# Refining a minibinder against a Catenibacterium SIS domain protein

The surface covered by this binder was a largely hydrophobic patch on a SIS domain-containing protein from Catenibacterium. It ran along the target's C-terminal helix and took in a neighboring strand and loop, with charged residues at its rim.

Target sequence: MKLIQKLIQDIKQANKVYLYAHGDVRSVCYNIQRELQIYDIQTIICDADFNKDYHFLDNDLLIVLSTNGHSFHYNKRVIKRIKESHVDQWLITCNESITLCQNQIIVPLLDEKYSEYIIKYMIDILLLELQN

Starting binder, 73 residues: EEFDFDPSSDDSNFILAFDNYLAKKGKDDPDGPKYPDRKYFRKALKEFLKEARKKGAKPIEAVFKFLLELLDQ

Predicted starting complex, target first:
């Protein structure tokens, strides 16, 4: 199964979809939430500090967006909390060296300034598959 | 016509032109999908990939190629 199709399947089967991002790419989370809610998929955007206790259930899904992982470098607490959550996890990032989540999609690095746009276009392609 | 653009060697001009090209579809049909349909997205990616290759814009060429391959999965 191709990675994008596996992610779509995981989203459709999830009880709740949680979205986490820090920095510029966080705006993409709001677009994802709006579109998924059109398809009656419960979608929650996590707080930027990842401080709240979300009480993940077994069939919840966490999607992490990060361009280059710099926010994780400065906040090891967030990394620890993600790893300890024991929820099915996807990471979408431009940095192939990050091994934070069980599943990941690596997006080509162009310029840090434009990485959020590339992630946005990839998400647009993913949302087209929901229409099928 | 809609492909008559002259991006500089600056990758930002390619991203801006691509974003504007995609937005044209959404503005022309307010009752249509909120983002470009699959056919229009594929057309845009193919045309912008071709132009990136023609201009020798290697980083943006890799981006458009990645997105087109993802769409064709």
């Amino acid at each position: 199964m191709k990675l994008i199709q596996k992610l779509i399947q995981d989203i459709k089967q999830a009880n709740k979809v949680y979205l986490y991002a820090h920095g510029d790419v966080r705006s993409v989370c709001y677009n994802i939430q709006r579109e998924l809610q059109i398809y009656d998929i419960q979608t929650i955007i996590c707080d930027a500090d990842f401080n709240k206790d979300y009480h993940f259930l077994d069939n919840d899904l966490l999607i992490v967006l990060s361009t280059n992982g710099h926010s994780f470098h400065y906040n090891k607490r967030v990394i620890k909390r993600i790893k300890e959550s024991h929820v099915d996890q996807w990471l979408i990032t431009c940095n192939e060296s990050i091994t934070l989540c069980q599943n990941q999609i690596i997006v080509p690095l162009l310029d840090e300034k434009y990485s959020e746009y590339i992630i946005k276009y990839m998400i647009d392609i993913l949302l087209l598959e929901l229409q099928n | 016509e809609e492909f008559d653009f002259d991006p500089s060697s600056d990758d930002s001009n390619f991203i801006l032109a691509f974003d504007n090209y995609l937005a044209k579809k959404g503005k022309d049909d307010p009752d249509g999908p909120k983002y470009p349909d699959r056919k229009y997205f594929r057309k845009a990616l193919k045309e912008f990939l071709k132009e990136a290759r023609k201009k020798g814009a290697k980083p943006i060429e890799a981006v458009f190629k990645f997105l087109l391959e993802l769409l064709d999965q």

All structures and binding outcomes described here were predicted by a computer model, not measured.

The binder's first helix lay against target Tyr114, Tyr117 and Tyr121, its second reached target Asp124, Leu128 and Glu129, and its third covered target Pro108, Ile118, Met122 and Ile125. Each design was made from the best one so far, called the reference, and compared with it.

## The target's C-terminal helix and neighboring strand

The first design had serine in place of binder Glu69, which made no steady target contact, and phenylalanine in place of Leu71, which rested on target Ile125. Predicted binding was stronger, and this became the reference. Phe71 reached target Glu129 as well as Ile125, and binder Arg38 now packed against Glu129, its salt-bridge partner. Ser69 stayed free. The larger ring probably covered more surface, although the two replacements were not tested separately.

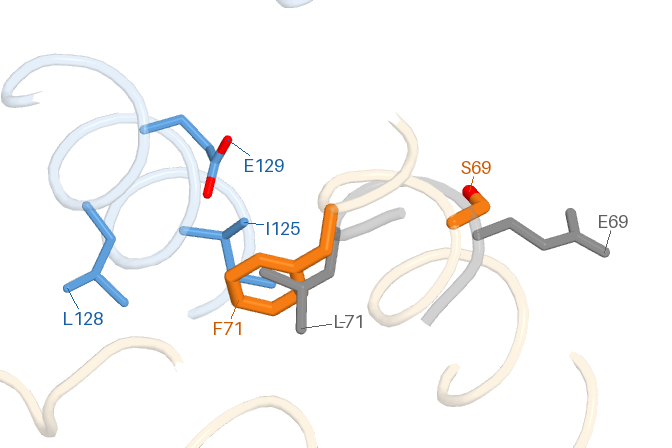
Phenylalanine in place of Leu71 and serine in place of Glu69, with old side chains gray, new ones orange, and target Ile125, Leu128 and Glu129 blue. Each close-up shows one of several predicted models, with close polar atoms joined by dashes; some don't hold up in repeat predictions, and the text doesn't count them.

Next came glutamine in place of binder Arg38, the partner of target Glu129, and methionine in place of Leu67, which sat against target Tyr121, Met122 and Ile125. This design was predicted to bind far worse. It could not be placed reliably on the target, so its contacts were unknown. Loss of the charge pair, a more flexible side chain in the hydrophobic center, or both may have been responsible.

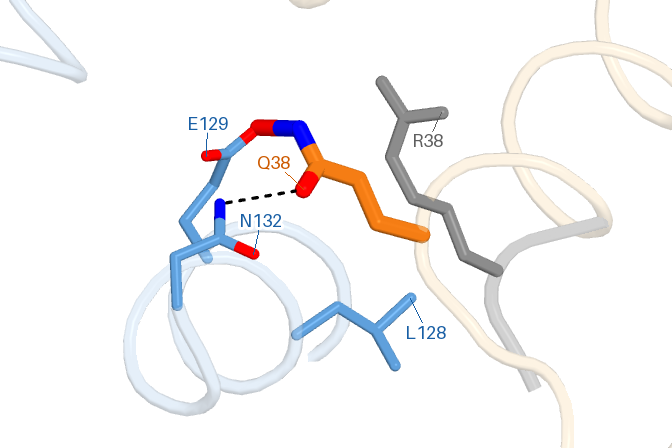
Glutamine in place of Arg38, near target Leu128, Glu129 and Asn132.

Another design put valine in place of binder Asn13, tryptophan in place of Asp19 and valine in place of Phe66. Asn13 had no steady partner, Asp19 hydrogen-bonded to target Tyr121, and Phe66 lay against target Val107, Pro108 and Met122. The combination was computed to be highly unfavorable and gave no dependable complex. Tryptophan probably could not reproduce the aspartate's hydrogen bond, and valine may have been too short to fill the ring's space.

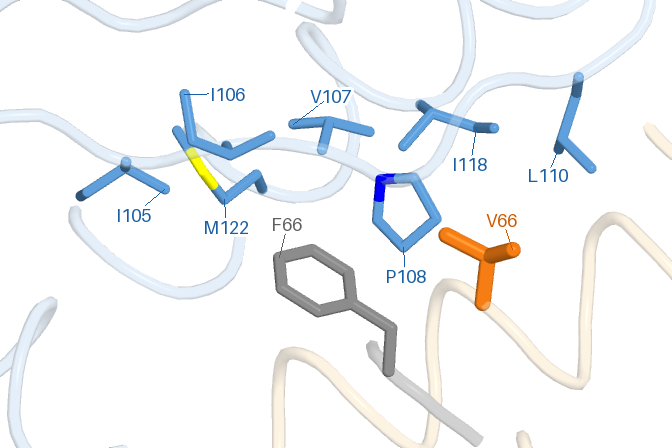
Valine in place of Phe66, among target residues including Val107, Pro108 and Met122.

Serine in place of binder Arg38 was combined with tyrosine in place of Phe66, again altering the partners of target Glu129 and of the patch around Pro108. Predicted binding was much weaker, and the binder's position was uncertain. Both designs lacking Arg38 had now fared badly, hinting that its salt bridge mattered, though a tyrosine hydroxyl on a nonpolar surface could also have been costly.

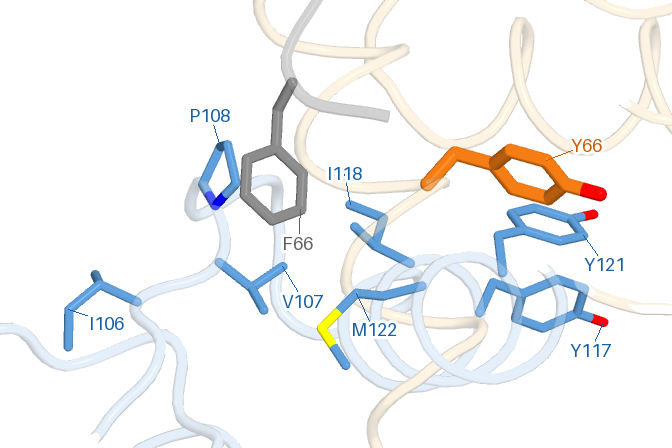
Tyrosine in place of Phe66, overlaid on the reference pose near target Val107, Pro108 and Met122.

The following design carried serine in place of binder Asp19, arginine in place of Pro36 and phenylalanine in place of Leu45. Asp19 bonded to target Tyr121, while Pro36 and Leu45 only grazed target Leu128 and Ile125, respectively. It was predicted to bind much worse, with no trustworthy arrangement to inspect. A lost hydrogen bond was one possible cause, and a loosened loop or crowded binder core was another.

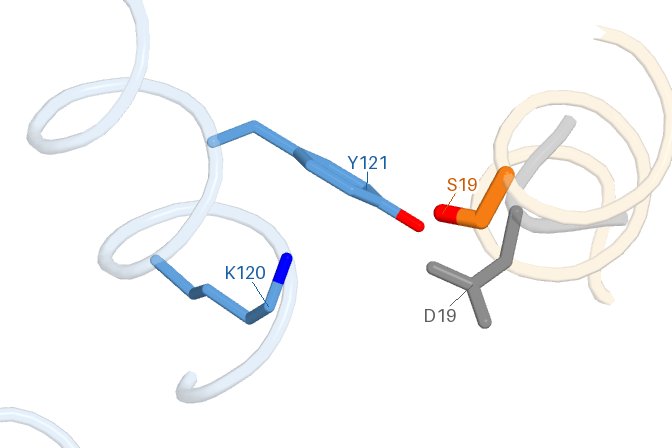
Serine in place of Asp19, overlaid on the reference pose beside target Lys120 and Tyr121.

## The binder's third helix and tail

Valine went in place of binder Pro33, which had no steady target contact, and tyrosine in place of Phe71, which touched target Ile125 and Glu129. The pair was computed to be strongly unfavorable. Tyr71 kept Ile125 but lost Glu129, Val33 remained off the target, and binder Lys34 came close to target Arg34. Repulsion between those positive charges, or a poorly accommodated hydroxyl, may have contributed.

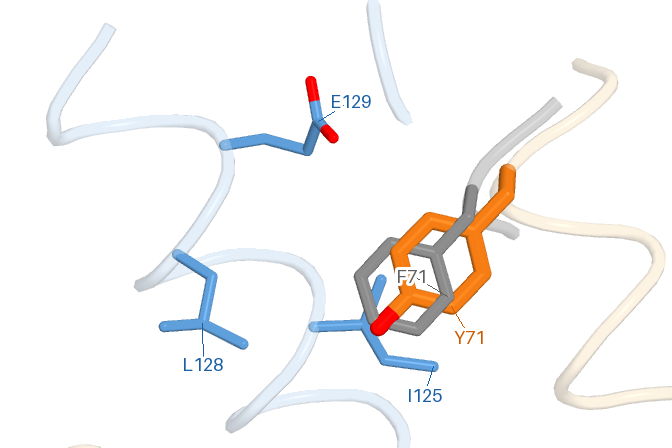
Tyrosine in place of Phe71, with target Ile125, Leu128 and Glu129.

Tryptophan in place of binder Phe66, on target Val107, Pro108 and Met122, came with serine in place of Asp72, which brushed target Lys2. This design was predicted to bind better and became the reference. Trp66 held the same partners, while Ser72 made side-chain and backbone hydrogen bonds with target Glu129. Binder Ser69 and Phe71 gained backbone hydrogen bonds with target Lys2, although Arg38 stopped packing against Glu129. The broad indole may have filled the patch better, and removing a negative charge may have let the tail approach Glu129.

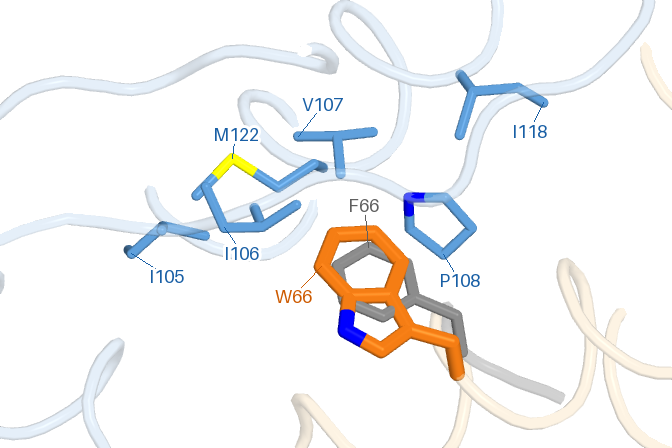
Tryptophan in place of Phe66, with target residues including Ile105, Val107, Pro108 and Met122.

## The binder's loops and the rim of the interface

A further design had threonine in place of binder Asp10, lysine in place of Tyr35 and lysine in place of Pro59. Asp10 had no lasting contact, Tyr35 leaned on target Asp124, and Pro59 skimmed target Leu110. The set was computed to be favorable, and all three were carried into the new reference. Binder Lys35 formed a salt bridge with target Glu35, and binder Asp11 settled against Leu110. Thr10 and Lys59 gained no contacts. A positive charge at this acidic rim was a plausible explanation, but its effect was not isolated.

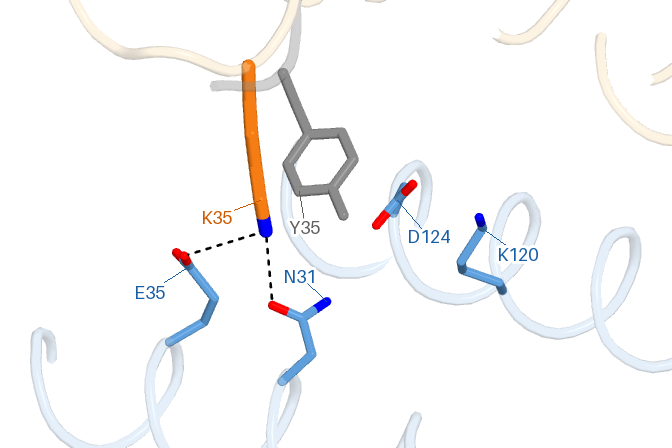
Lysine in place of binder Tyr35, near target Asn31, Glu35, Lys120 and Asp124.

Alanine was then put in place of binder Ser12, which lay against target Tyr114, and glutamine in place of Asp37, which lightly touched target Leu128. Predicted binding was far weaker, and no reliable complex emerged. Such modest contacts did not readily explain so large a loss.

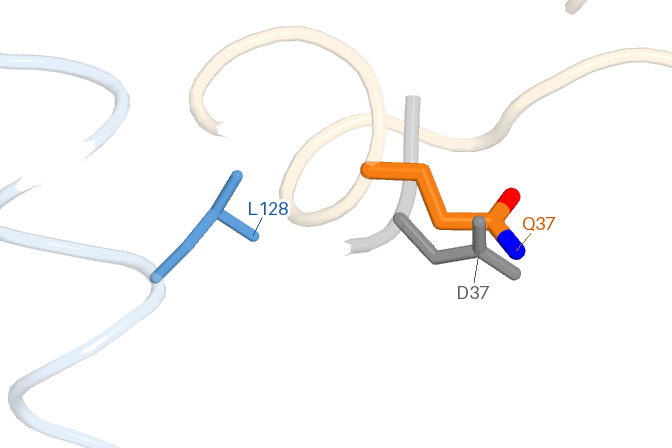
Glutamine in place of Asp37, overlaid on the reference pose beside target Leu128.

Arginine in place of binder Asn20 and histidine in place of Phe48 altered two residues without steady target contacts. Predicted binding was about the same, so the reference was kept. Neither new side chain engaged the target, which probably explained the tolerance.

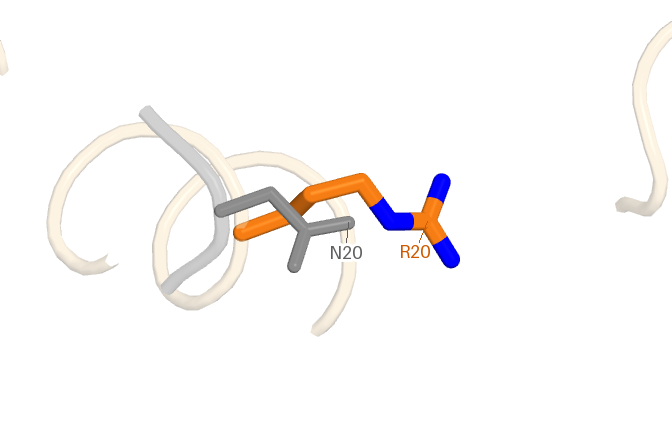
Arginine in place of Asn20, with no target residue near enough to draw.

Alanine in place of binder Ser12 and glutamine in place of Asp37, beside target Tyr114 and Leu128, were tried again, now with threonine in place of the noncontacting Asn13. The design was predicted to bind far worse and had no well-defined placement. The repeat cast suspicion on the shared pair without distinguishing its members.

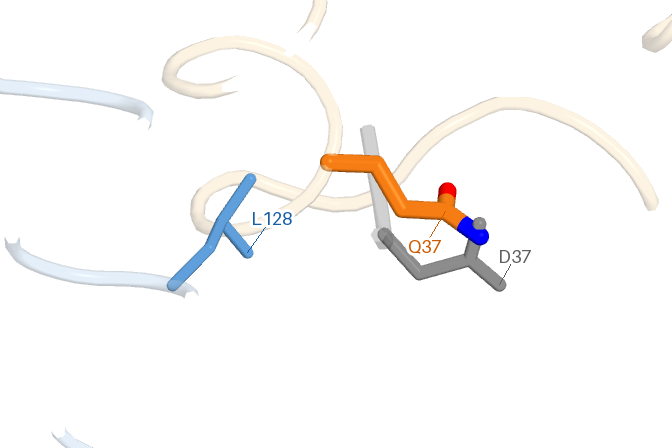
Glutamine in place of Asp37 in this design, superimposed on the reference pose near target Leu128.

Another combination placed aspartate at binder Ser9, serine in place of Asp37 and aspartate in place of Leu45. The old residues made only glancing contact with target Tyr114, Leu128 and Ile125, respectively. It was computed to be very unfavorable, leaving the new contacts unresolved. A charge at the probably buried position 45 could have destabilized the binder. So could losing Asp37, which sat just before the second helix, where aspartate often caps exposed backbone amides.

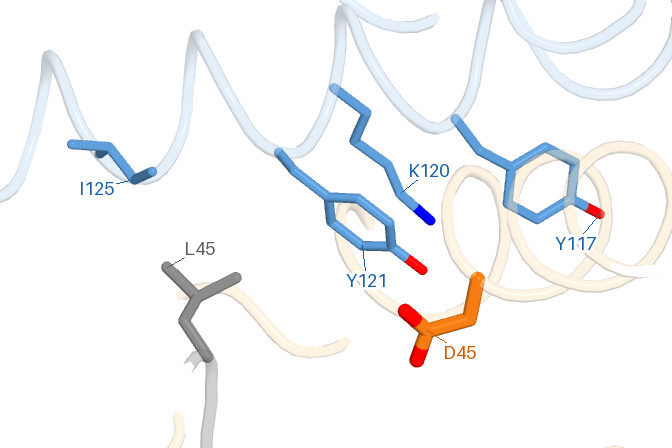
Aspartate in place of Leu45, overlaid on the reference pose near target Tyr117, Lys120, Tyr121 and Ile125.

## The binder's N-terminal region and the target's tyrosines

Asparagine went in place of binder Asp4, which had no steady partner, and alanine in place of Ser9, at the edge of target Tyr114. The pair was computed to be roughly neutral and was not kept. Neither new residue held a target contact, suggesting that the light touch of Ser9 was dispensable.

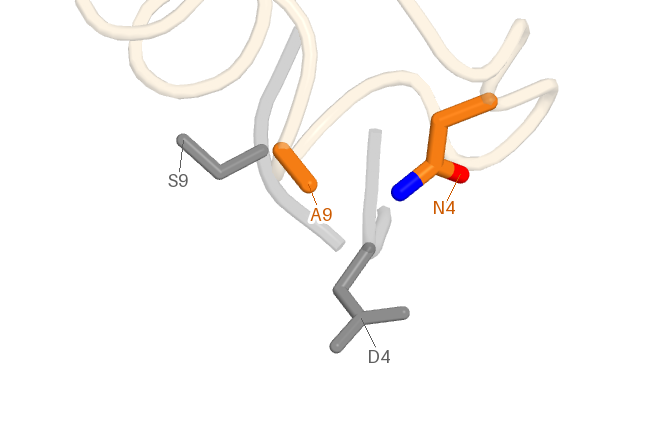
Asparagine in place of Asp4 and alanine in place of Ser9, with the old binder overlaid on the new pose and no target residue in range.

Alanine in place of binder Ser12, against target Tyr114, was next paired with glutamate in place of Arg53, which did not engage the target. Predicted binding hardly changed, and the reference stood. Ala12 still rested on Tyr114, Glu53 stayed free, and binder Lys35 drew near the like-charged target Arg34. Because alanine was tolerated here, glutamine at position 37 became the likelier cause of the two earlier losses involving Ala12, perhaps through the binder's own fold.

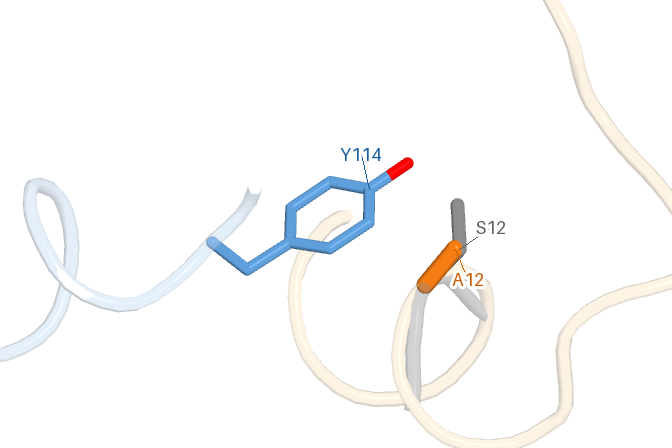
Alanine in place of Ser12, beside target Tyr114.

Serine in place of binder Asp6, lysine in place of Leu16 and lysine in place of Ala57 all changed residues with no lasting target contact. This design was predicted to bind about as well as the reference and was not adopted. The new residues found no partners, and binder Asp11 lost its contact with target Leu110, which therefore seemed of minor importance.

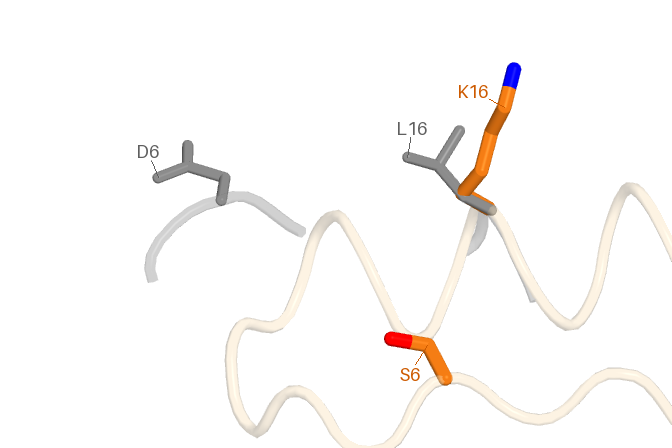
Serine in place of Asp6 and lysine in place of Leu16, with the old binder overlaid on the new pose and no target residue close enough to show.

Tryptophan in place of binder Phe18 came with arginine in place of Lys35 and tyrosine in place of Leu67. Phe18 touched target Tyr121, Lys35 paired with target Glu35, and Leu67 nestled among target Tyr121, Met122 and Ile125. Predicted binding was weaker. The new residues kept those partners, while Arg35 added a salt bridge and packing with target Asp124, and Tyr67 hydrogen-bonded to the backbone of target Ile118. Binder Arg38 and Ser72 also reached target Asn132. However, binder Phe41, Trp66 and Leu70 lost contact with target Tyr121, Ile105 and Met122, respectively. The bulkier residues may have pried apart hydrophobic packing worth more than the added polar bonds.

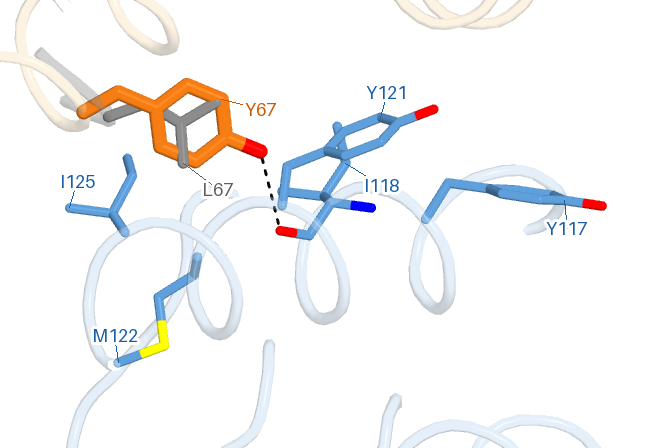
Tyrosine in place of Leu67, among target Tyr117, Ile118, Tyr121, Met122 and Ile125.

## The whole interface

The best design was the reference carrying Thr10, Lys35, Lys59, Trp66, Ser69, Phe71 and Ser72. It was predicted to bind far better than the starting binder, and its interface was modelled with confidence.

Final binder sequence: EEFDFDPSSTDSNFILAFDNYLAKKGKDDPDGPKKPDRKYFRKALKEFLKEARKKGAKKIEAVFKWLLSLFSQ

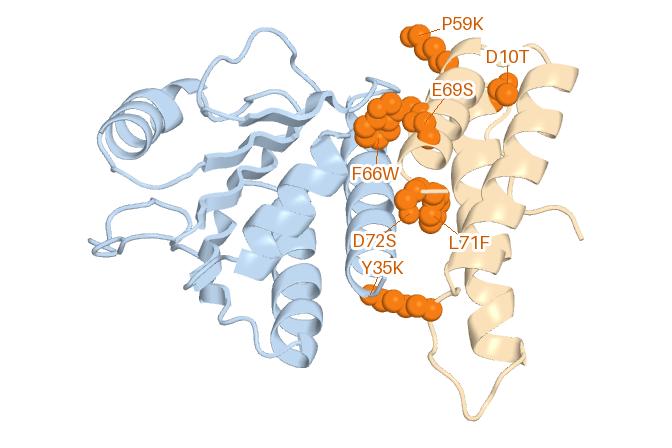
The final complex, with the target pale blue, the binder pale orange and side chains that differ from the start as orange spheres.

The predictions favored a closely fitted hydrophobic center, with binder Phe18, Phe41, Leu67 and Leu70 covering target Tyr121, Met122 and Ile125, and binder Ile15, Ile60 and Val63 around target Leu110. Large aromatic side chains suited the flanks: tryptophan at position 66 over the target's strand and Pro108, and phenylalanine at 71 over target Ile125 and Glu129.

Around this center they favored complementary polar groups: binder Lys35 for target Glu35, Arg38 and a small, neutral Ser72 for target Glu129, Asp19 for target Tyr121, and backbone hydrogen bonds with target Lys2.

Designs were predicted to bind worse when they enlarged binder positions 18 and 67 together, put valine at 66 or tyrosine at 66 or 71, or replaced Asp19, Asp37, Arg38 or Leu45. Since replacements always came in groups, these individual preferences remained inferences. On that evidence, a binder for this surface should avoid crowding the center to gain hydrogen bonds, and should keep residues that may support its own fold even when they scarcely meet the target.